We begin with a 93-residue minibinder set against a DUF4296 domain-containing protein from Bacteroidota. Every structure and binding effect here is a computed prediction, and none has been measured in a laboratory.

Target: MKFISTFSSTLIFFIVSFNTMAQKEPTSKELEPLYRMYILSRCIYLGFDRDKVFDKDISFSVLNDITQYVTLNSHGRQLDSLVRLKLQSIPQSTIEEYEKKRAIILESILYCDSQELKKQVKEILKSPKKAI

Starting binder: SIKKAAEFKKQVDEAIKKLEELGLLENSFVRFLIKNATILVAHLGEVEKEIEELEAEGKPTEALQNARISHLISSVMIAPYINMLRGIIARNS

Predicted complex (target, then binder):
């Protein structure tokens, strides 16, 4: 009962009226995968120390657009904290530079699809907007 | 695994057509998703061509490694955009 379980006839009438004026914005369910893609892109971008290939190429324009939604909802600090913690958790052993790049990519993809991140992003989306 | 761009383009084009039929192409979030999916699919196609050219030249170089990384990241990112578009279509159908 994913859609109906939250309705109470009288209170929901007033909430629905206000939300009708704001229905142009994405829902938390729509933002959840977008936030996970923000985490993925940031982990790779920062894990590769902002390598110029990302400045010219694939994810930079897309990351900027995703960041717009993160910033508008004031969730940037919380998401960037998760990125930092994840990057700190990736082994820093004396692996060859090629293997380090592979570990960053693999760990970032695994984190993006993880239930851990899905739960963390859902919790962040429940947070009220904050002024920056 | 390297020839994903054409299939993703077909899926994005199908989603756009359905969203147009639903009258949703002017929704700002829908436009954002379409824009990003389109950028990533076009980029994936360019990277696939670059990989084919570099492999044909026999250059196991940094350029080939970077192109394969770009291909992987783009491929991983496109599917969620398509799923978000399909979710909007389903919710409004």
């Amino acid at each position: 009962m994913k859609f109906i379980s939250t309705f109470s006839s009288t209170l929901i009438f007033f909430i629905v009226s206000f939300n009708t004026m704001a229905q142009k914005e994405p829902t938390s369910k729509e933002l959840e995968p977008l936030y996970r893609m923000y985490i993925l892109s940031r982990c790779i971008y920062l894990g590769f120390d902002r390598d110029k290939v990302f400045d010219k190429d694939i994810s930079f324009s897309v990351l900027n657009d995703i960041t717009q939604y993160v910033t508008l909802n004031s969730h940037g600090r919380q998401l960037d904290s998760l990125v930092r913690l994840k990057l700190q958790s990736i082994p820093q052993s004396t692996i060859e530079e090629y293997e380090k790049k592979r570990a960053i990519i693999l760990e970032s993809i695994l984190y993006c699809d993880s239930q851990e991140l899905k739960k963390q992003v859902k919790e962040i989306l429940k947070s009220p907007k904050k002024a920056i | 695994s390297i020839k994903k761009a054409a299939e993703f383009k077909k899926q994005v084009d199908e989603a756009i057509k359905k969203l147009e039929e639903l009258g949703l192409l002017e929704n700002s979030f829908v436009r954002f998703l379409i824009k990003n999916a389109t950028i990533l699919v076009a980029h994936l196609g360019e990277v696939e061509k670059e990989i084919e050219e570099l492999e044909a030249e026999g250059k196991p170089t940094e350029a080939l490694q970077n192109a394969r990384i770009s291909h992987l990241i783009s491929s991983v990112m496109i599917a969620p955009y398509i799923n978000m578009l399909r979710g909007i279509i389903a919710r409004n159908s």

The binder meets a mostly helical site with its second and third helices. From helix 2, F29 and F32 rest against target Y69 and nearby residues, K35 forms a salt bridge with target D65, and H43 hydrogen-bonds to target D57. Helix 3 runs along a nonpolar stretch that includes target M37, I44, I105 and I109. Each mutant is compared with the baseline, the best design up to that point.

What happens with L40Q in binder helix 2 and N66H in helix 3?

Result: Predicted binding is weaker. Binder position 40 trades nonpolar contact with target V62 for a hydrogen bond to S59, while H66 stays against target V53. Binder Q65 also leaves target Y98. The new bond may not repay the lost packing, but either mutation could be responsible.

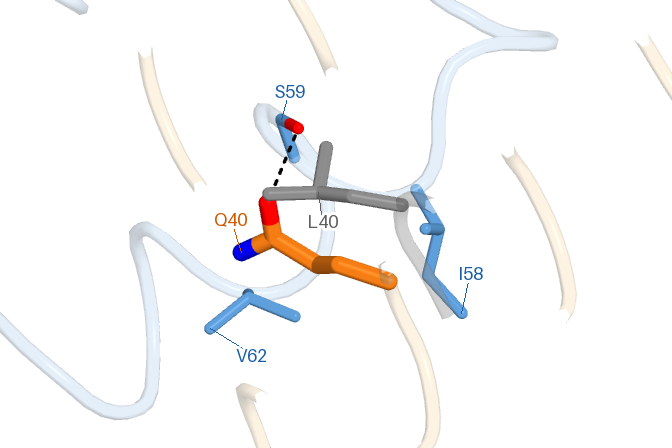
L40Q near target I58, S59 and V62, with the old side chain gray, the new one orange and target residues blue. In every panel, a dashed line is a polar contact in that particular model; a bond that most other predictions lack is treated as absent in the text.

How does I73W, in the middle of binder helix 3, fare?

Result: Predicted affinity decreases. Isoleucine sits among target I44, F54 and I58, whereas the tryptophan mutant cannot be placed reliably. Its double ring is probably too bulky for this hydrophobic space.

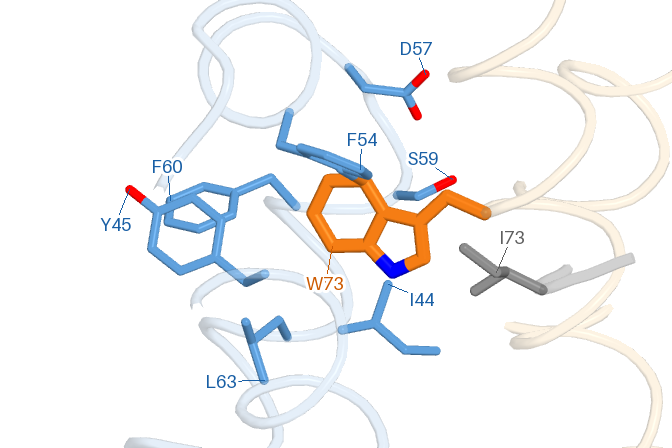
I73W with surrounding target residues, including I44, F54 and F60.

What about F29M in binder helix 2 together with Y81R in helix 3?

Result: This mutant is far less likely to bind, by the model. F29 lies against target P26, E30 and Y69, and Y81 against target L34, M37 and V62. With both rings replaced, the docking becomes uncertain. A charge on that greasy patch is a plausible cost, though the mutations are not tested separately.

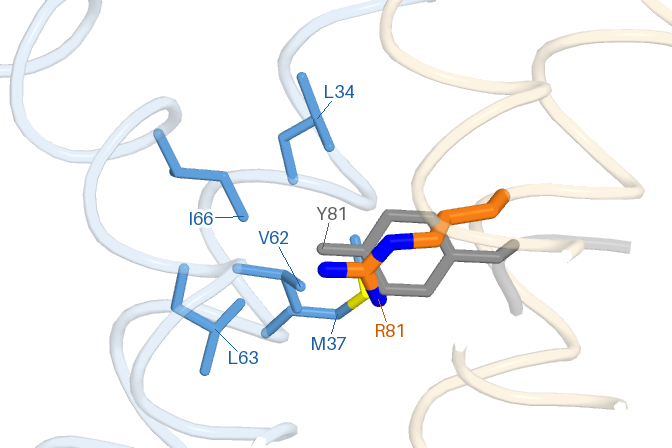
Y81R beside target L34, M37 and V62.

What does I73V do?

Result: It is predicted to be neutral, so the baseline stands. Valine keeps target I44, gives up F54 and I58, and picks up I105. This site seems to accept a smaller branched side chain more readily than a big ring.

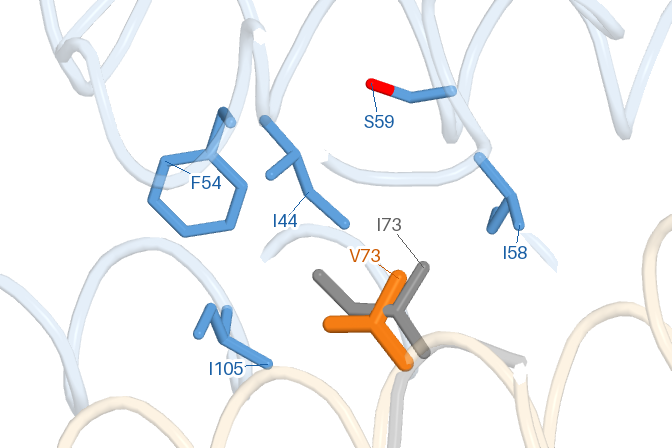
I73V among target I44, F54, I58 and I105.

And M77F, one turn further along binder helix 3?

Result: Predicted affinity increases, and M77F enters the baseline. Methionine touches target M37 and V62; phenylalanine keeps M37 and reaches L40, S41, I44 and L63. The ring appears to fill a largely nonpolar hollow more completely. Elsewhere, binder V76 meets target L40, binder S28 hydrogen-bonds to the backbone of target K24, and binder Y81 loses target V62.

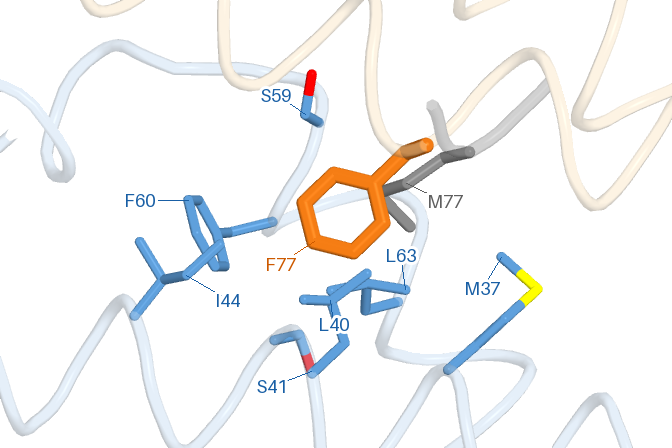
M77F amid target M37, L40, S41, I44 and L63.

How does the design respond to H43Y in binder helix 2?

Result: Predicted binding is much weaker. Like histidine, tyrosine hydrogen-bonds to target D57 and touches I58, so the local contacts explain little. However, binder Q65 and I69 both leave target Y98, and the S28 bond goes. Despite a new bond from binder S70 to target D57, the longer side chain may shift the binder unfavorably.

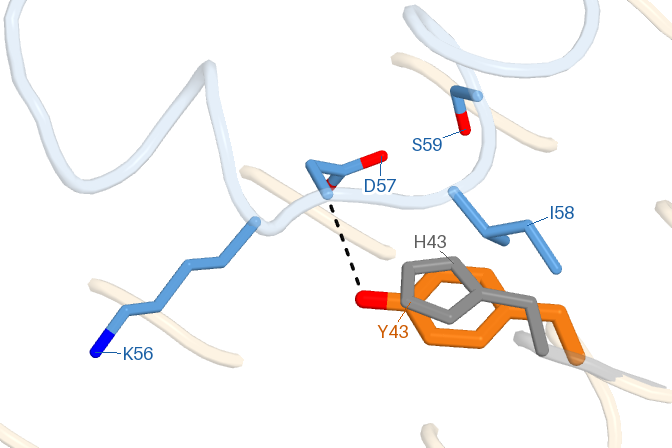
H43Y next to target D57 and I58.

Suppose we combine F32G in binder helix 2 with M84Q in helix 3?

Result: The pair is predicted to be strongly deleterious. F32 covers target L34, D65 and Y69, and M84 covers target P33 and L34; the mutant has no dependable binding mode. Glycine removes a side chain and tends to loosen helices, while glutamine brings polarity to a nonpolar surface. Either could contribute.

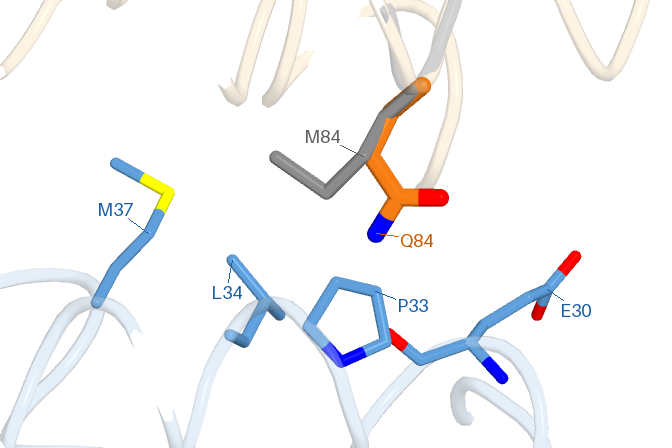
M84Q near target P33, L34 and M37, with the mutant laid onto the earlier design's pose.

Where do I73M and F77Y, both in binder helix 3, take us?

Result: Predicted affinity falls. M73 keeps target I44 but loses F54 and F60. Y77 hydrogen-bonds to target S41 and touches M37 and S59, yet gives up L40, I44 and L63. Accommodating the hydroxyl may cost hydrophobic packing, although methionine's share of the loss is unknown.

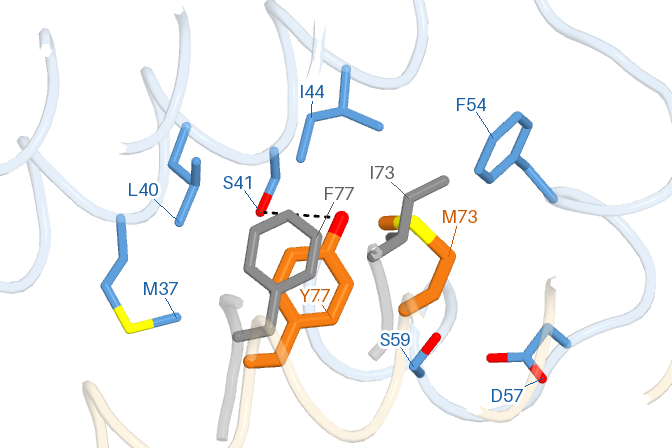
F77Y and I73M near target M37, L40, S41, I44 and F54.

What comes of Q65S with S70I, early in binder helix 3?

Result: The mutant is less likely to bind, by the model. Serine does not keep glutamine's contact with target Y98, and binder I69 leaves that ring too. I70 lies against target F54 and D57, where serine only grazes V53 and D57. The added packing may not offset the loss at Y98, and a nonpolar group beside aspartate could carry its own cost.

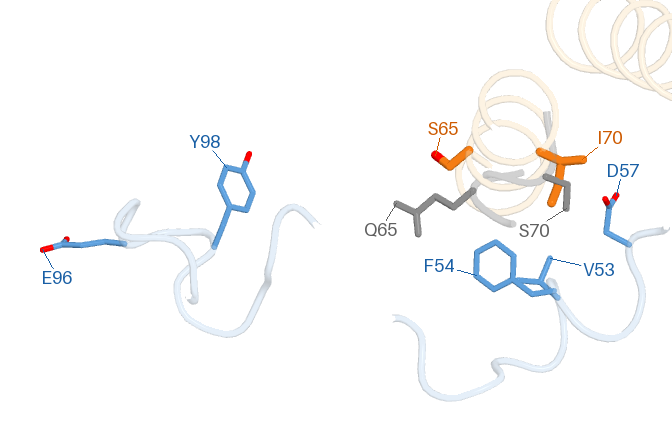
S70I and Q65S with target V53, F54, D57 and Y98.

What if the binder carries F77S?

Result: Predicted affinity drops sharply. Serine only brushes target M37, abandoning the other contacts of the ring, and binder V76 loses target L40. This single mutation supports the idea that the hollow needs a large hydrophobic occupant.

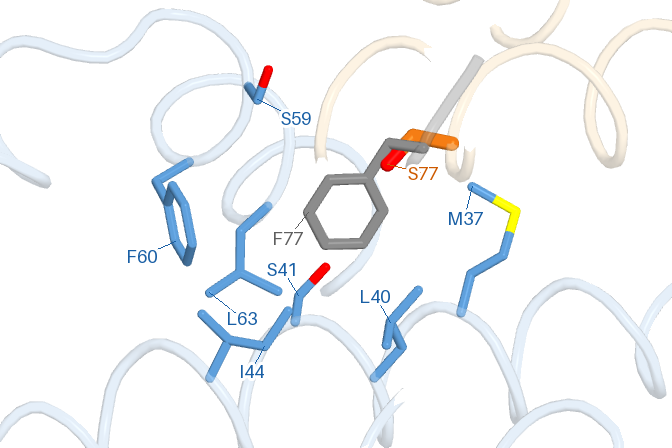
F77S with target M37, L40, I44 and L63.

How does N66R, in binder helix 3, compare?

Result: It is predicted to be highly deleterious. Asparagine rests on target V53, which arginine hardly reaches. Some contacts form elsewhere, but binder Q65 and I69 lose target Y98. A long side chain may fit poorly here, and the positive charge of nearby target K101 could add to the penalty.

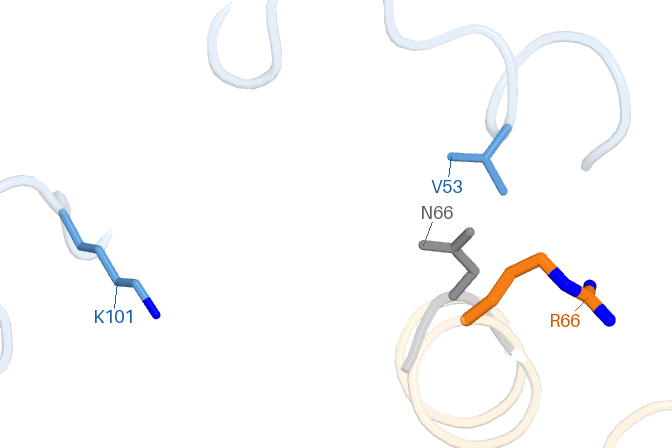
N66R near target V53 and K101.

What follows from K35G in binder helix 2 plus Q65F in helix 3?

Result: Binding is predicted to weaken. Glycine removes the salt bridge to target D65, and phenylalanine finds no lasting partner where glutamine meets target Y98. Both positions lose their contacts, so we cannot apportion the cost.

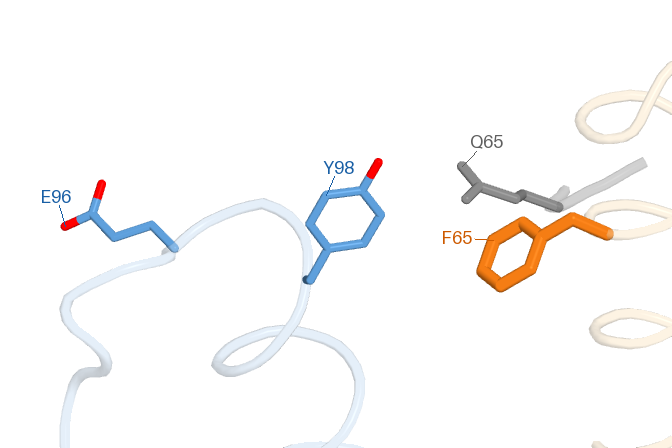
Q65F with target E96 and Y98.

And N66F in the binder?

Result: The model makes binding far less likely. The ring loses asparagine's contact with target V53 and gains no stable replacement, while binder Q65 and I69 again leave target Y98. Histidine, arginine and phenylalanine all appear in mutants with weaker predicted binding, suggesting that size matters here more than charge.

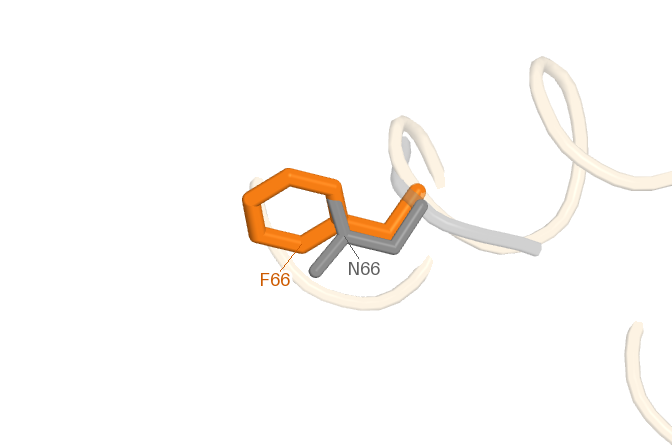
N66F, with the old binder laid onto the new pose and no target residue close enough to draw.

What is the effect of F32M in binder helix 2?

Result: It is predicted to be beneficial and joins M77F in the baseline. Methionine touches the same target residues as phenylalanine: L34, D65 and Y69. Binder N36 gains a hydrogen bond to target D65, while S28 loses its bond to target K24. A slimmer, flexible side chain may preserve the packing while letting the polar neighbors meet.

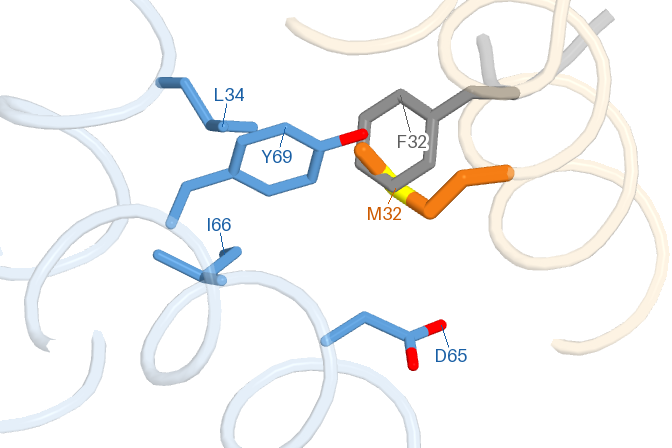
F32M beside target L34, D65 and Y69.

How do F29D and M32E, a turn apart in binder helix 2, behave?

Result: Predicted binding is far weaker. The original side chains share target L34 and Y69, and the mutant yields no trustworthy arrangement. The acids probably suffer both from lost hydrophobic contact and from repulsion by target E30 and D65, though their individual effects are unresolved.

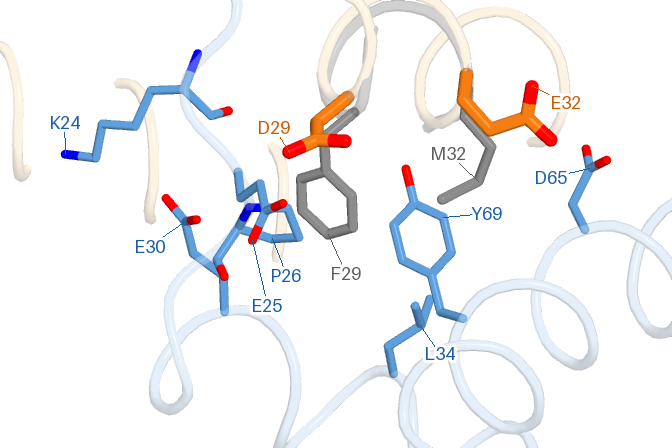
F29D and M32E near target E30, L34, D65 and Y69, with the mutant laid onto the earlier design's pose.

What do P80R and Y81L, neighbors in binder helix 3, bring?

Result: Predicted binding is stronger, and both are carried forward. Arginine keeps proline's contact with target M37 and adds a salt bridge to D113, despite lying near positively charged target R36. Leucine retains target M37 and recovers V62. Binder V76 loses target L40, and binder R91 exchanges its salt bridge with target E30 for contact with K29. Removing proline may also steady the helix, but neither mutation can be credited alone.

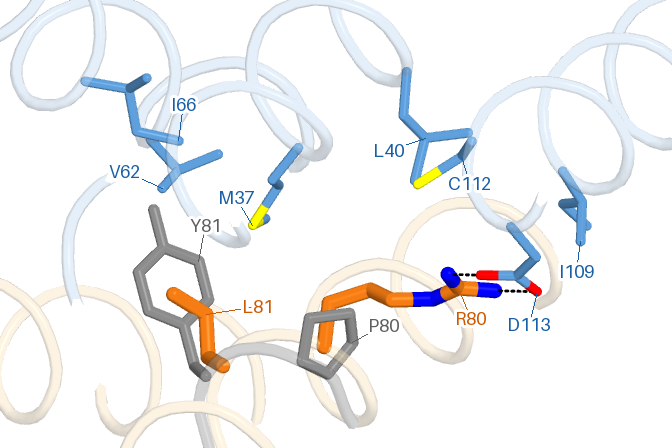
P80R and Y81L with target M37, V62 and D113.

The best design overall thus carries F32M, M77F, P80R and Y81L. Its interface is confidently modelled, and its predicted binding is far stronger than that of the starting design.

Final binder: SIKKAAEFKKQVDEAIKKLEELGLLENSFVRMLIKNATILVAHLGEVEKEIEELEAEGKPTEALQNARISHLISSVFIARLINMLRGIIARNS

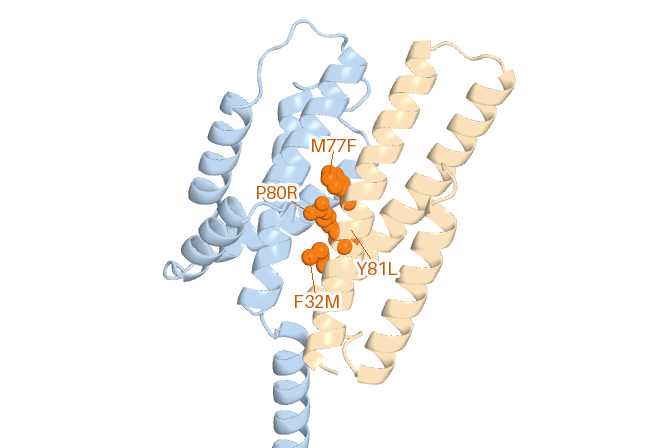
The final complex, with the target pale blue, the binder pale orange and side chains that differ from the start as orange spheres.

So what does this target want? The predictions favor a hydrophobic core on binder helix 3: phenylalanine at 77 against target M37, L40 and I44, with a compact branched residue, isoleucine or valine, at 73. They also favor nonpolar cover around target L34, M37 and Y69, supplied by binder F29, M32, L81 and M84, although only position 32 is varied alone.

Around that core, the favored design pairs binder K35 and N36 with target D65, H43 with target D57, and R80 with target D113. It keeps a small asparagine at 66 and holds Q65 and I69 against target Y98, a contact lost in many mutants with weaker predicted binding. The predictions argue against bulk at binder positions 66 and 73, tyrosine at 43 and a small polar residue at 77. On the less certain evidence of paired mutations, they also discourage glycine in helix 2, charges on the nonpolar patch, and giving up hydrophobic packing to gain a hydrogen bond.